The target is a ChrR Cupin-like domain-containing protein from Laceyella.

Target sequence, possibly one domain of the protein: MNRIYLIRRNERDYIQVGSGVSMSYLRKEADEYSLVLKMEPGSRFPMHGHHGGEQIYVVNGRVKIGQFELNEGDYFFTPFNHTQTLETEEGCNLLVCSAKKVDSAHHFSQAETTA

Starting nanobody, numbered sequentially along the chain: QVQLVESGGGLVQAGGSLTLSCVASGRTGDISVIGWFRQAPGKEREFVAAILDVFGATNYADSVKGRFTISRDDAKNTVYLQMNSLKPEETAVYYCAAIVRPKVHLREEDVDYWGQGTQVTVSS

Modelled complex:
């Protein structure tokens, strides 16, 4: 949607994407997305990065991503085609945003492989 | 703008199987959720199955759980509905449907694009 909009926390529409893991879109446009990933205590989620990679921000709670422990306010970036397991003991809410599919200023061949 | 074209419908005996295809074209990157509805003669259109663009989560109408499987091939921009153990009451026109707004449930009132439909006939 190409307009200003607001989504209140309590108005989000969630769908389960794994055991104890649900998501709600905040934005979805032209292969780009922003979403909230809600993880219940003790849950885990294997996340496979597509597009230009994934930006992950810990809104609240704690999450382990691979070997890294993240706390509220931490930011994590994973590049394209990288798989990692998210795990949480106490639960968390994550903001997950796609990274733009970019042909970096020094790399021309990537544009030929995008669908 | 998105176009949806269904194929794979036909005549099948009760207990048989059939695979439907929906090829999406145009601005397919805008699709948040895509799936299938069906409409039997004289009945309202009803939800069958949906698949979410991100993470590939699926959901099904209770009447088809365990017998139907929705899947997709991103390289071909194609969504499939594998229908097993088909029953005569599943005779209907099957429609591919897509939403291009940030939705997680495929609700009929939210559908932005429909395919033309493909007829499935299940004989007893």
């Amino acid at each position: 949607m190409n307009r200003i909009y607001l989504i209140r926390r309590n108005e989000r529409d969630y769908i389960q994407v794994g055991s104890g893991v649900s998501m709600s879109y905040l934005r979805k446009e032209a292969d780009e997305y922003s979403l909230v990933l809600k993880m219940e205590p003790g849950s885990r989620f294997p996340m496979h990065g597509h597009h230009g990679g994934e930006q992950i921000y810990v809104v609240n709670g704690r999450v382990k991503i691979g070997q890294f422990e993240l706390n509220e306010g931490d930011y994590f970036f994973t590049p394209f085609n990288h798989t990692q397991t998210l795990e949480t003991e106490e639960g968390c809410n994550l903001l997950v945003c796609s990274a733009k599919k970019v042909d970096s200023a020094h790399h021309f061949s990537q544009a030929e492989t995008t669908a | 703008q998105v176009q949806l074209v269904e194929s794979g419908g036909g005549l099948v005996q009760a207990g048989g199987s059939l695979t439907l295809s929906c090829v999406a074209s145009g601005r397919t990157g805008d699709i948040s959720v895509i799936g299938w509805f069906r409409q039997a003669p004289g009945k309202e259109r009803e939800f069958v199955a949906a698949i979410l663009d991100v993470f590939g989560a699926t959901n099904y109408a209770d009447s088809v759980k365990g017998r139907f499987t929705i899947s997709r091939d991103d390289a071909k921009n194609t969504v499939y509905l594998q229908m097993n153990s088909l029953k005569p009451e599943e005779t209907a026109v099957y429609y591919c449907a897509a939403i291009v707004r940030p939705k997680v449930h495929l609700r009929e009132e939210d559908v932005d694009y429909w395919g033309q439909g493909t007829q499935v006939t299940v004989s007893s």

Every structure and change in binding described here is a computed prediction, not a measurement.

## Design 1

Gain, loss or no change from mutating the nanobody's D to P at position 30, S to L at 32, V to I at 54 and R to N at 107?

A large predicted loss, so the starting design remains the running best. Originally, D30 hydrogen-bonds to the target's A30 backbone, S32 and V54 lie against its Y25, and R107 forms a salt bridge with its D13. The mutant cannot be placed reliably, and no single mutation can be blamed.

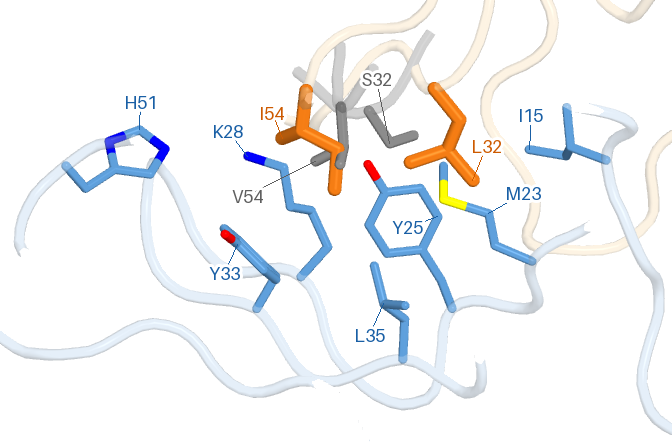
V to I at 54 and S to L at 32 near target Y25, K28 and Y33, with old side chains gray, new ones orange and target residues blue. These views use one predicted model apiece and draw its polar contacts as dashes; some don't hold up in repeat predictions, and the text doesn't count them.

## Design 2

Does D to E at position 30, in CDR1, damage binding?

It doesn't; predicted binding is stable, and the running best stands. The hydrogen bond to the target's A30 backbone gives way to packing against that residue. The longer side chain also comes near the like-charged target E29, with no evident net cost.

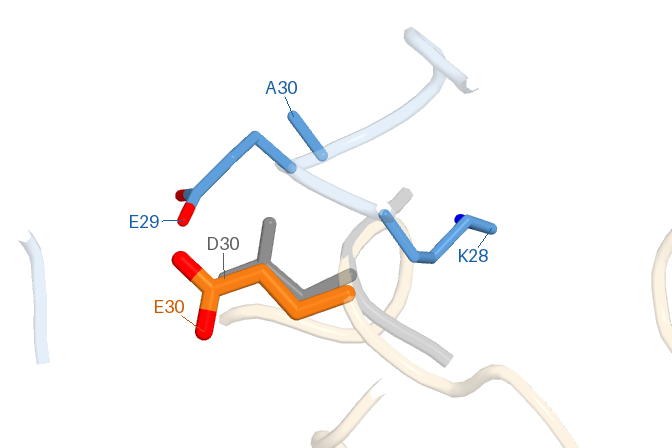
D to E at 30 beside target K28, E29 and A30.

## Design 3

Keep, cut or indifferent: V to R at position 104, in CDR3?

Cut; predicted binding worsens sharply. V104 nestles among the target's D13, Y14, I15 and Y25, whereas the arginine variant finds no dependable binding mode. A long, charged side chain probably fits this largely nonpolar patch poorly, despite the acid nearby.

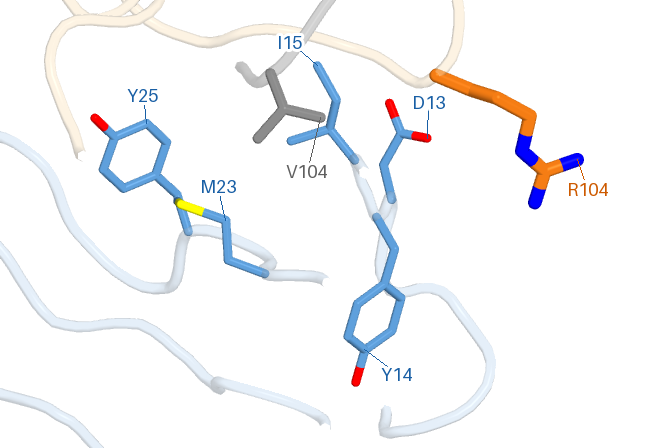
V to R at 104, laid onto the earlier design's pose, with target D13, Y14, I15 and Y25.

## Design 4

Does F to Y at position 55, in CDR2, cost any binding?

No, it gains predicted binding and becomes the running best. F55 sits in a hydrophobic pocket formed by the target's V17, M23, L35 and F45. Tyrosine keeps that packing, reaches target H50 and hydrogen-bonds to target E54. Its hydroxyl appears to add a polar anchor without sacrificing the ring's fit.

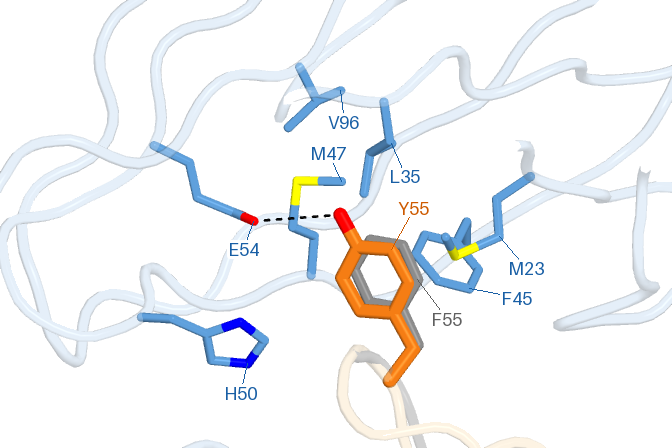
F to Y at 55 among target M23, L35, F45, H50 and E54.

## Design 5

Gain, loss or no change from Y to L at position 55?

A large predicted loss, so tyrosine stays. Leucine still touches the target's V17, M23 and F45, but loses L35, H50 and the hydrogen bond to E54. Hydrophobicity alone seems insufficient, and the pocket probably needs a broad ring to fill it.

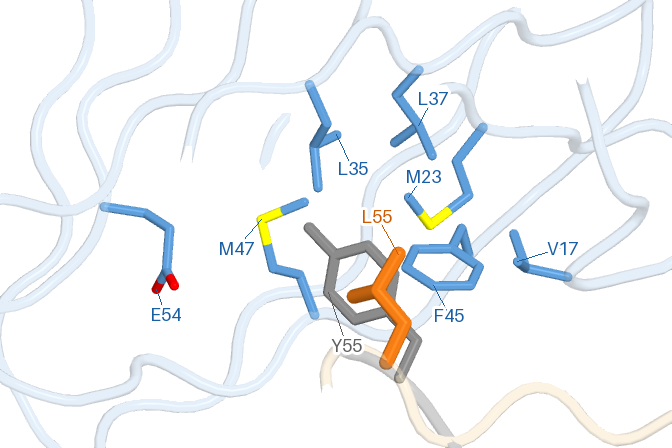
Y to L at 55 with target V17, M23, L35 and F45.

## Design 6

Is binding harmed by combining G to S at position 29, Y to F at 55, K to V at 103 and H to R at 105?

It is; predicted binding suffers badly, and the set is dropped. S29 loses glycine's backbone bond to target D31, and F55 cannot hydrogen-bond to target E54. Position 103 only grazes target Y25 either way. R105 gains a salt bridge to target D13, but gives up histidine's packing on target I15, and the nanobody's R107 loses its own bridge to D13. The blame cannot be apportioned.

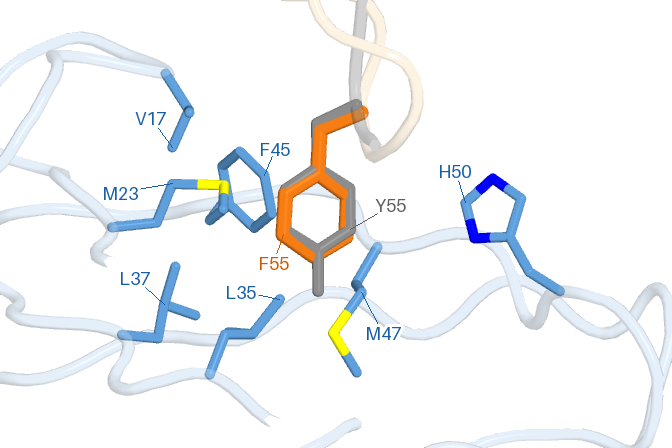
Y to F at 55 with target M23, L35, F45 and M47.

## Design 7

What is the call on Y to E at position 55: keep, cut or indifferent?

Cut; predicted binding is far worse, and no credible complex emerges. Glutamate would bring a charge into the hydrophobic pocket that tyrosine fills, near the target's own acidic E54. Both burial and repulsion are likely penalties.

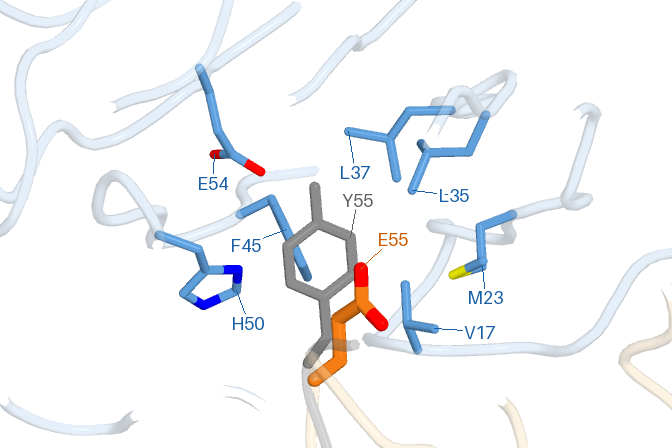
Y to E at 55, laid onto the earlier design's pose, with target M23, L35, F45 and E54.

## Design 8

Is there a cost to T to G at position 28, S to A at 32, Y to H at 55 and R to V at 107 together?

Yes, much predicted binding is lost, and the set is discarded. T28 only brushes the target, but S32 rests on its Y25 and K28, Y55 fills its pocket and R107 pairs with its D13. The mutant's placement is uncertain. A smaller, more polar ring at 55 is a plausible culprit, though it is not tested alone.

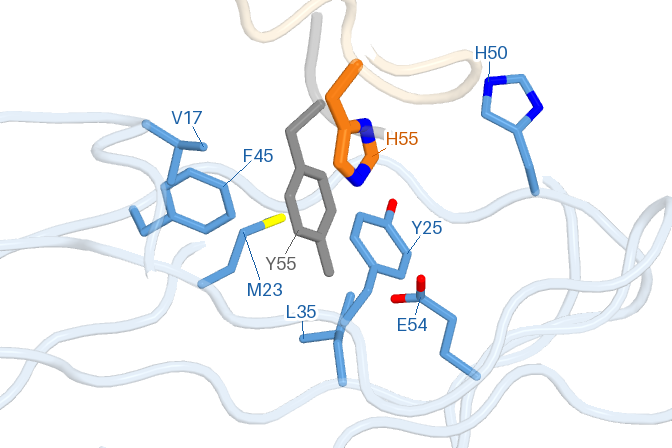
Y to H at 55 near target M23, L35, F45 and E54.

## Design 9

Gain, loss or no change from V to T at position 54, in CDR2?

A predicted gain, and the new running best. Threonine keeps valine's backbone hydrogen bond to target Y25 and its packing on target Y25 and Y33, while adding a side-chain hydrogen bond to Y25. In CDR1, G29 also gains a backbone bond to target A30. Either may contribute, though these contacts alone do not establish the cause.

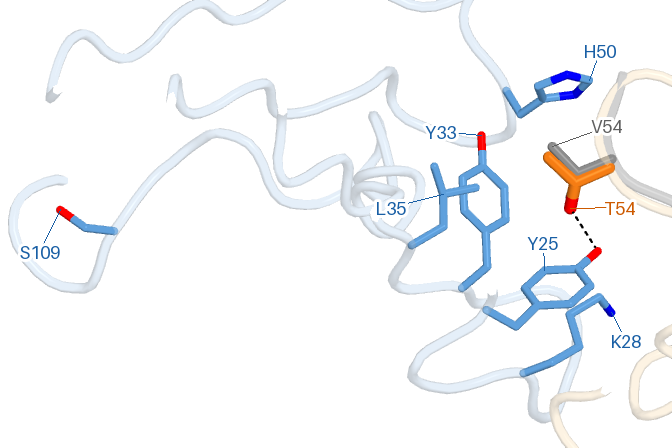
V to T at 54 beside target Y25 and Y33.

## Design 10

Does R to Y at position 101, in CDR3, damage binding?

It doesn't; predicted binding is about level, and the running best is unchanged. Arginine scarcely reaches target M1, while tyrosine lies along the target's Y25, L26, R27 and K28 and hydrogen-bonds to its Y5. However, the nanobody's G29, D30 and S32 lose contacts, which may cancel the benefit.

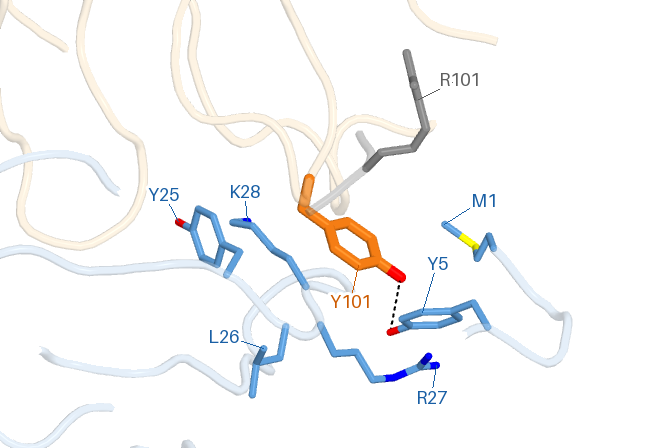
R to Y at 101 with target Y5, Y25, L26, R27 and K28.

## Design 11

Keep, cut or indifferent: Y to F at position 55, now with T54 beside it?

Cut; predicted binding worsens. Phenylalanine still packs against the target's M23, L35 and F45 and adds M47, but the hydrogen bond to target E54 disappears. This agrees with design 4 in suggesting that the hydroxyl is useful.

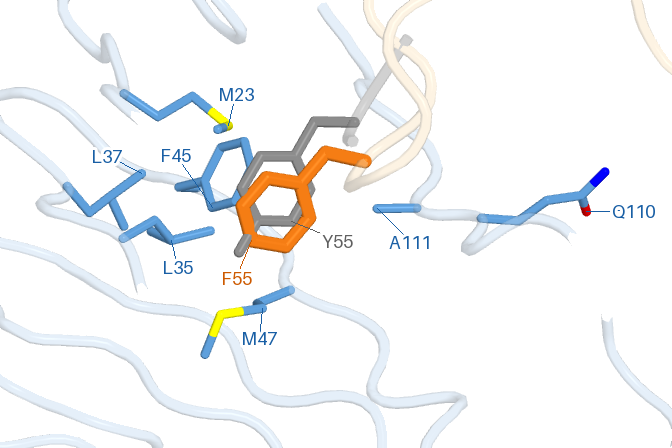
Y to F at 55 amid target M23, L35, F45 and M47.

## Design 12

Does G to A at position 29, in CDR1, cost any binding?

Yes, predicted binding falls, so glycine stays. G29 makes backbone hydrogen bonds to the target's K28, A30 and D31. Alanine keeps the bond to K28 but merely packs against A30, and the nanobody's I31 loses its own bond to K28. Glycine's flexibility and lack of a side chain probably let the backbones meet closely.

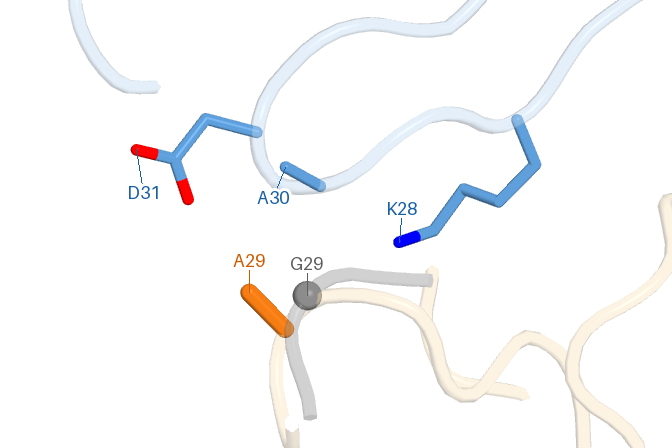
G to A at 29 next to target K28, A30 and D31.

## Design 13

Gain, loss or no change from T to I at position 54?

Essentially no predicted change, so threonine stays. Isoleucine gives up the hydrogen bonds to target Y25 and packs against target M23, Y33 and H50, while the nanobody's D53 takes up a bond to Y25. These contacts may offset the losses, which include backbone bonds in CDR1.

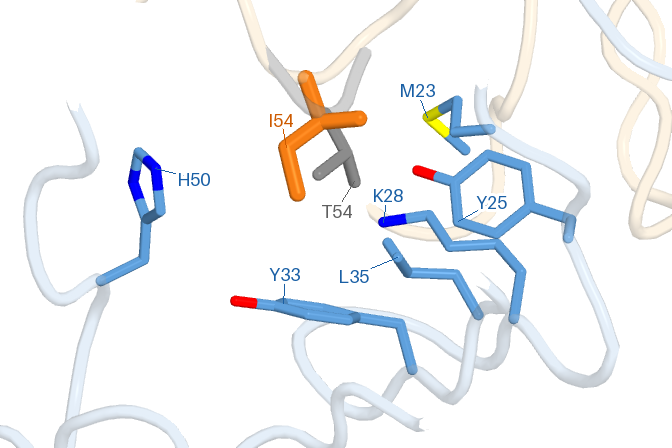
T to I at 54 with target M23, Y25, Y33 and H50.

## Design 14

Is binding harmed by T to R at position 54?

It isn't; predicted binding holds without displacing the running best. Arginine also loses the bonds to target Y25, leaning instead on target M23 and Y33, and CDR1 again sheds backbone bonds. The position evidently accepts varied chemistry, and the contacts do not explain why threonine improves on valine yet only ties with these larger residues.

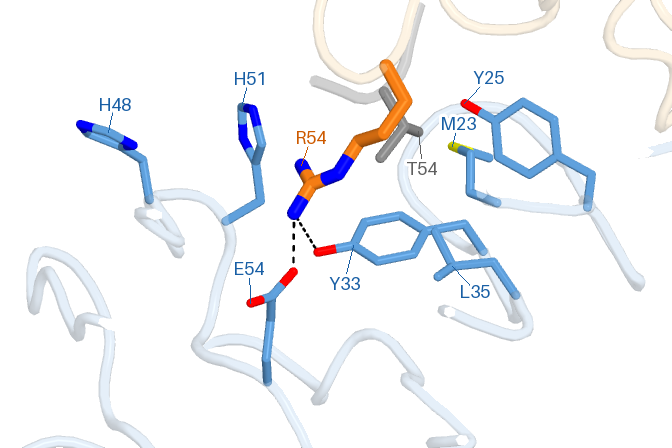
T to R at 54 near target M23, Y25 and Y33.

## Design 15

Keep, cut or indifferent: L to D at position 52, T to Y at 54, P to M at 102 and H to Y at 105?

Cut; predicted binding is much worse, with no trustworthy pose. In the running best, L52, T54 and P102 all touch target Y25, while H105 rests on target D13 and I15. Disturbing both CDR2 and CDR3 may be too much, but the individual effects are unknown.

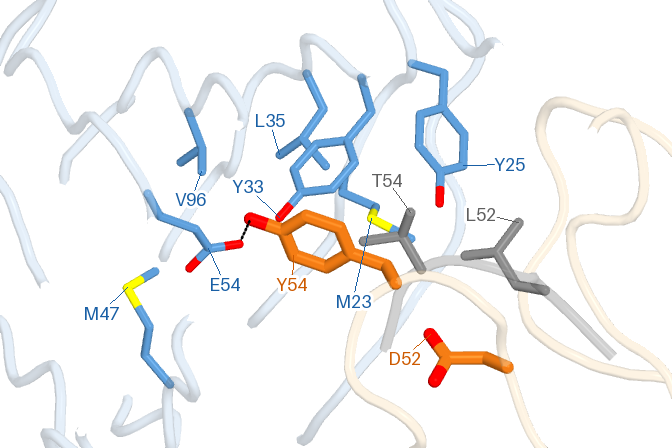
T to Y at 54 and L to D at 52 near target M23, Y25 and Y33.

## Design 16

Is there a cost to G to A at position 29, S to V at 32, V to T at 104 and R to G at 107?

Yes, a large predicted one, and none is carried forward. V32 keeps serine's contacts, but A29 loses glycine's backbone bonds. T104 hydrogen-bonds to the target's D13 backbone yet loses valine's packing on its Y14, S24 and Y25, and G107 cannot form the salt bridge to D13. Alanine at 29 is unfavorable alone, and the thinner CDR3 contact probably adds to the damage.

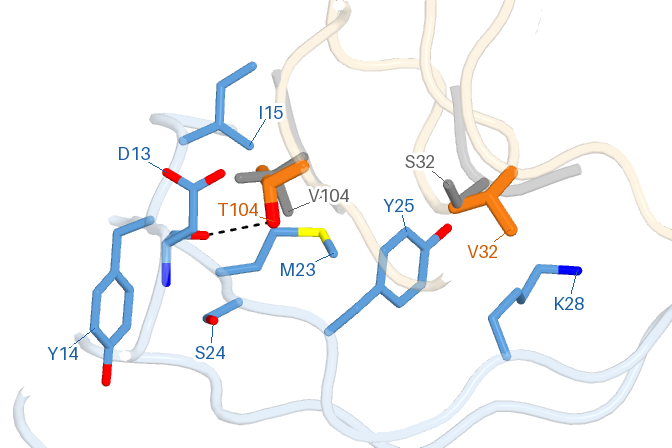
V to T at 104 and S to V at 32 with target D13, I15, Y25 and K28.

## Design 17

Gain, loss or no change from I to D at position 31, in CDR1?

A predicted loss, so isoleucine stays. I31 bonds to target K28 through its backbone, whereas aspartate hardly touches that lysine and forms no salt bridge. The nanobody's G29 also loses backbone bonds, suggesting that a hydrophobic side chain at 31 helps hold the loop in shape.

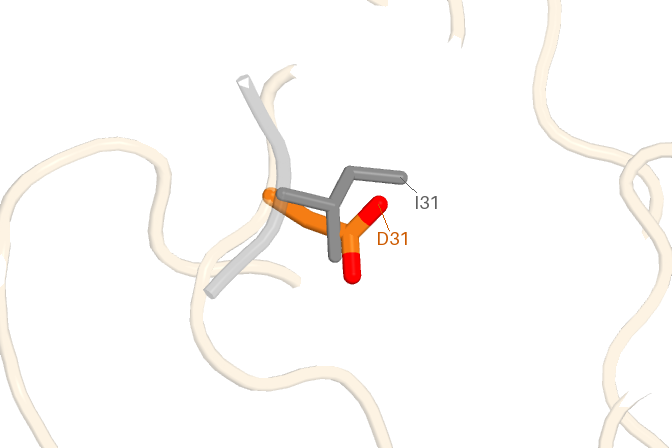
I to D at 31, with no target residue close enough to be drawn.

## Design 18

Do D to E at position 30, I to L at 31, L to E at 52 and R to Y at 101 together damage binding?

They don't; predicted binding improves, making this the running best. E30 hydrogen-bonds to the backbone of target M1 instead of A30, and L31 preserves the backbone bond to target K28. E52 keeps leucine's contact with target M23, reaches target I15 and hydrogen-bonds to target Y25. Y101 spreads across the target's M1, Y5 and Y25 through K28, where arginine made almost no contact.

The gain comes even though Y55 loses its hydrogen bond to target E54. E30 and Y101 are each neutral alone in earlier designs, and the other mutations are never isolated, so the credit belongs to the combination.

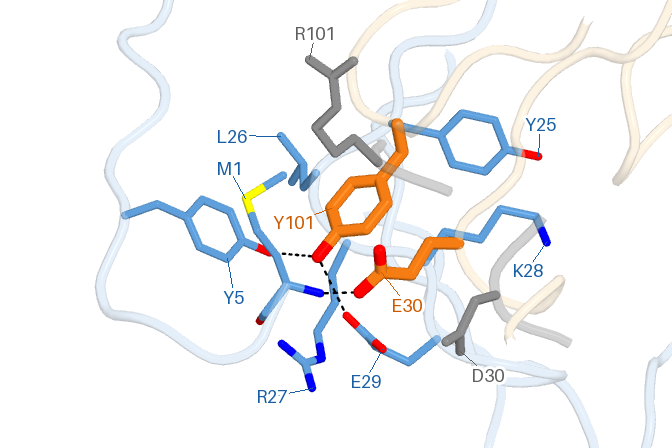
R to Y at 101 and D to E at 30 with target M1, Y5, Y25, K28 and E29.

## What the target favors

Design 18 is the best overall, with a confidently modelled interface and far better predicted binding than the start. It carries E30, L31, E52, T54, Y55 and Y101.

Final sequence: QVQLVESGGGLVQAGGSLTLSCVASGRTGELSVIGWFRQAPGKEREFVAAIEDTYGATNYADSVKGRFTISRDDAKNTVYLQMNSLKPEETAVYYCAAIVYPKVHLREEDVDYWGQGTQVTVSS

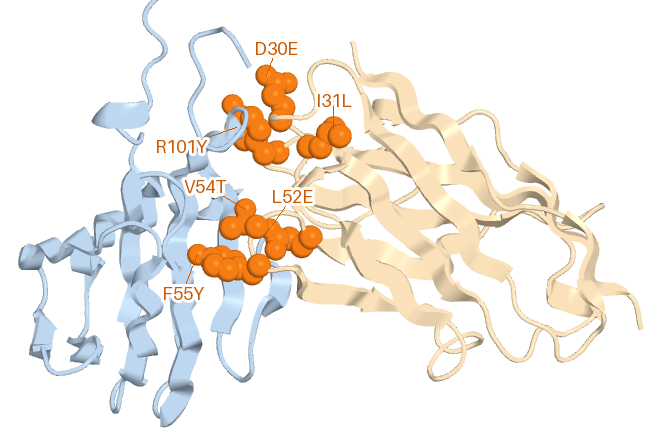
The whole final complex, with the target pale blue, the nanobody pale orange and side chains that differ from the start as orange spheres.

The predictions favor a large aromatic residue at nanobody position 55, preferably tyrosine, in the pocket of target V17, M23, L35 and F45. Position 54 is more permissive, with threonine, isoleucine and arginine faring alike. Nearby, the best design pairs D53 with target K28 and bonds E52 to target Y25.

In CDR1, they favor glycine at 29 and a hydrophobic residue at 31, supporting backbone bonds around target K28, while either acid serves at 30. In CDR3, they favor compact, nonpolar valine at 104 against target I15 and Y25. H105 contacts target D13 but is never varied alone, and Y101 adds broad contact that accompanies a gain only in combination.

The choices predicted to weaken binding are leucine or glutamate at 55, arginine at 104, aspartate at 31 and even a side chain as small as alanine's at 29.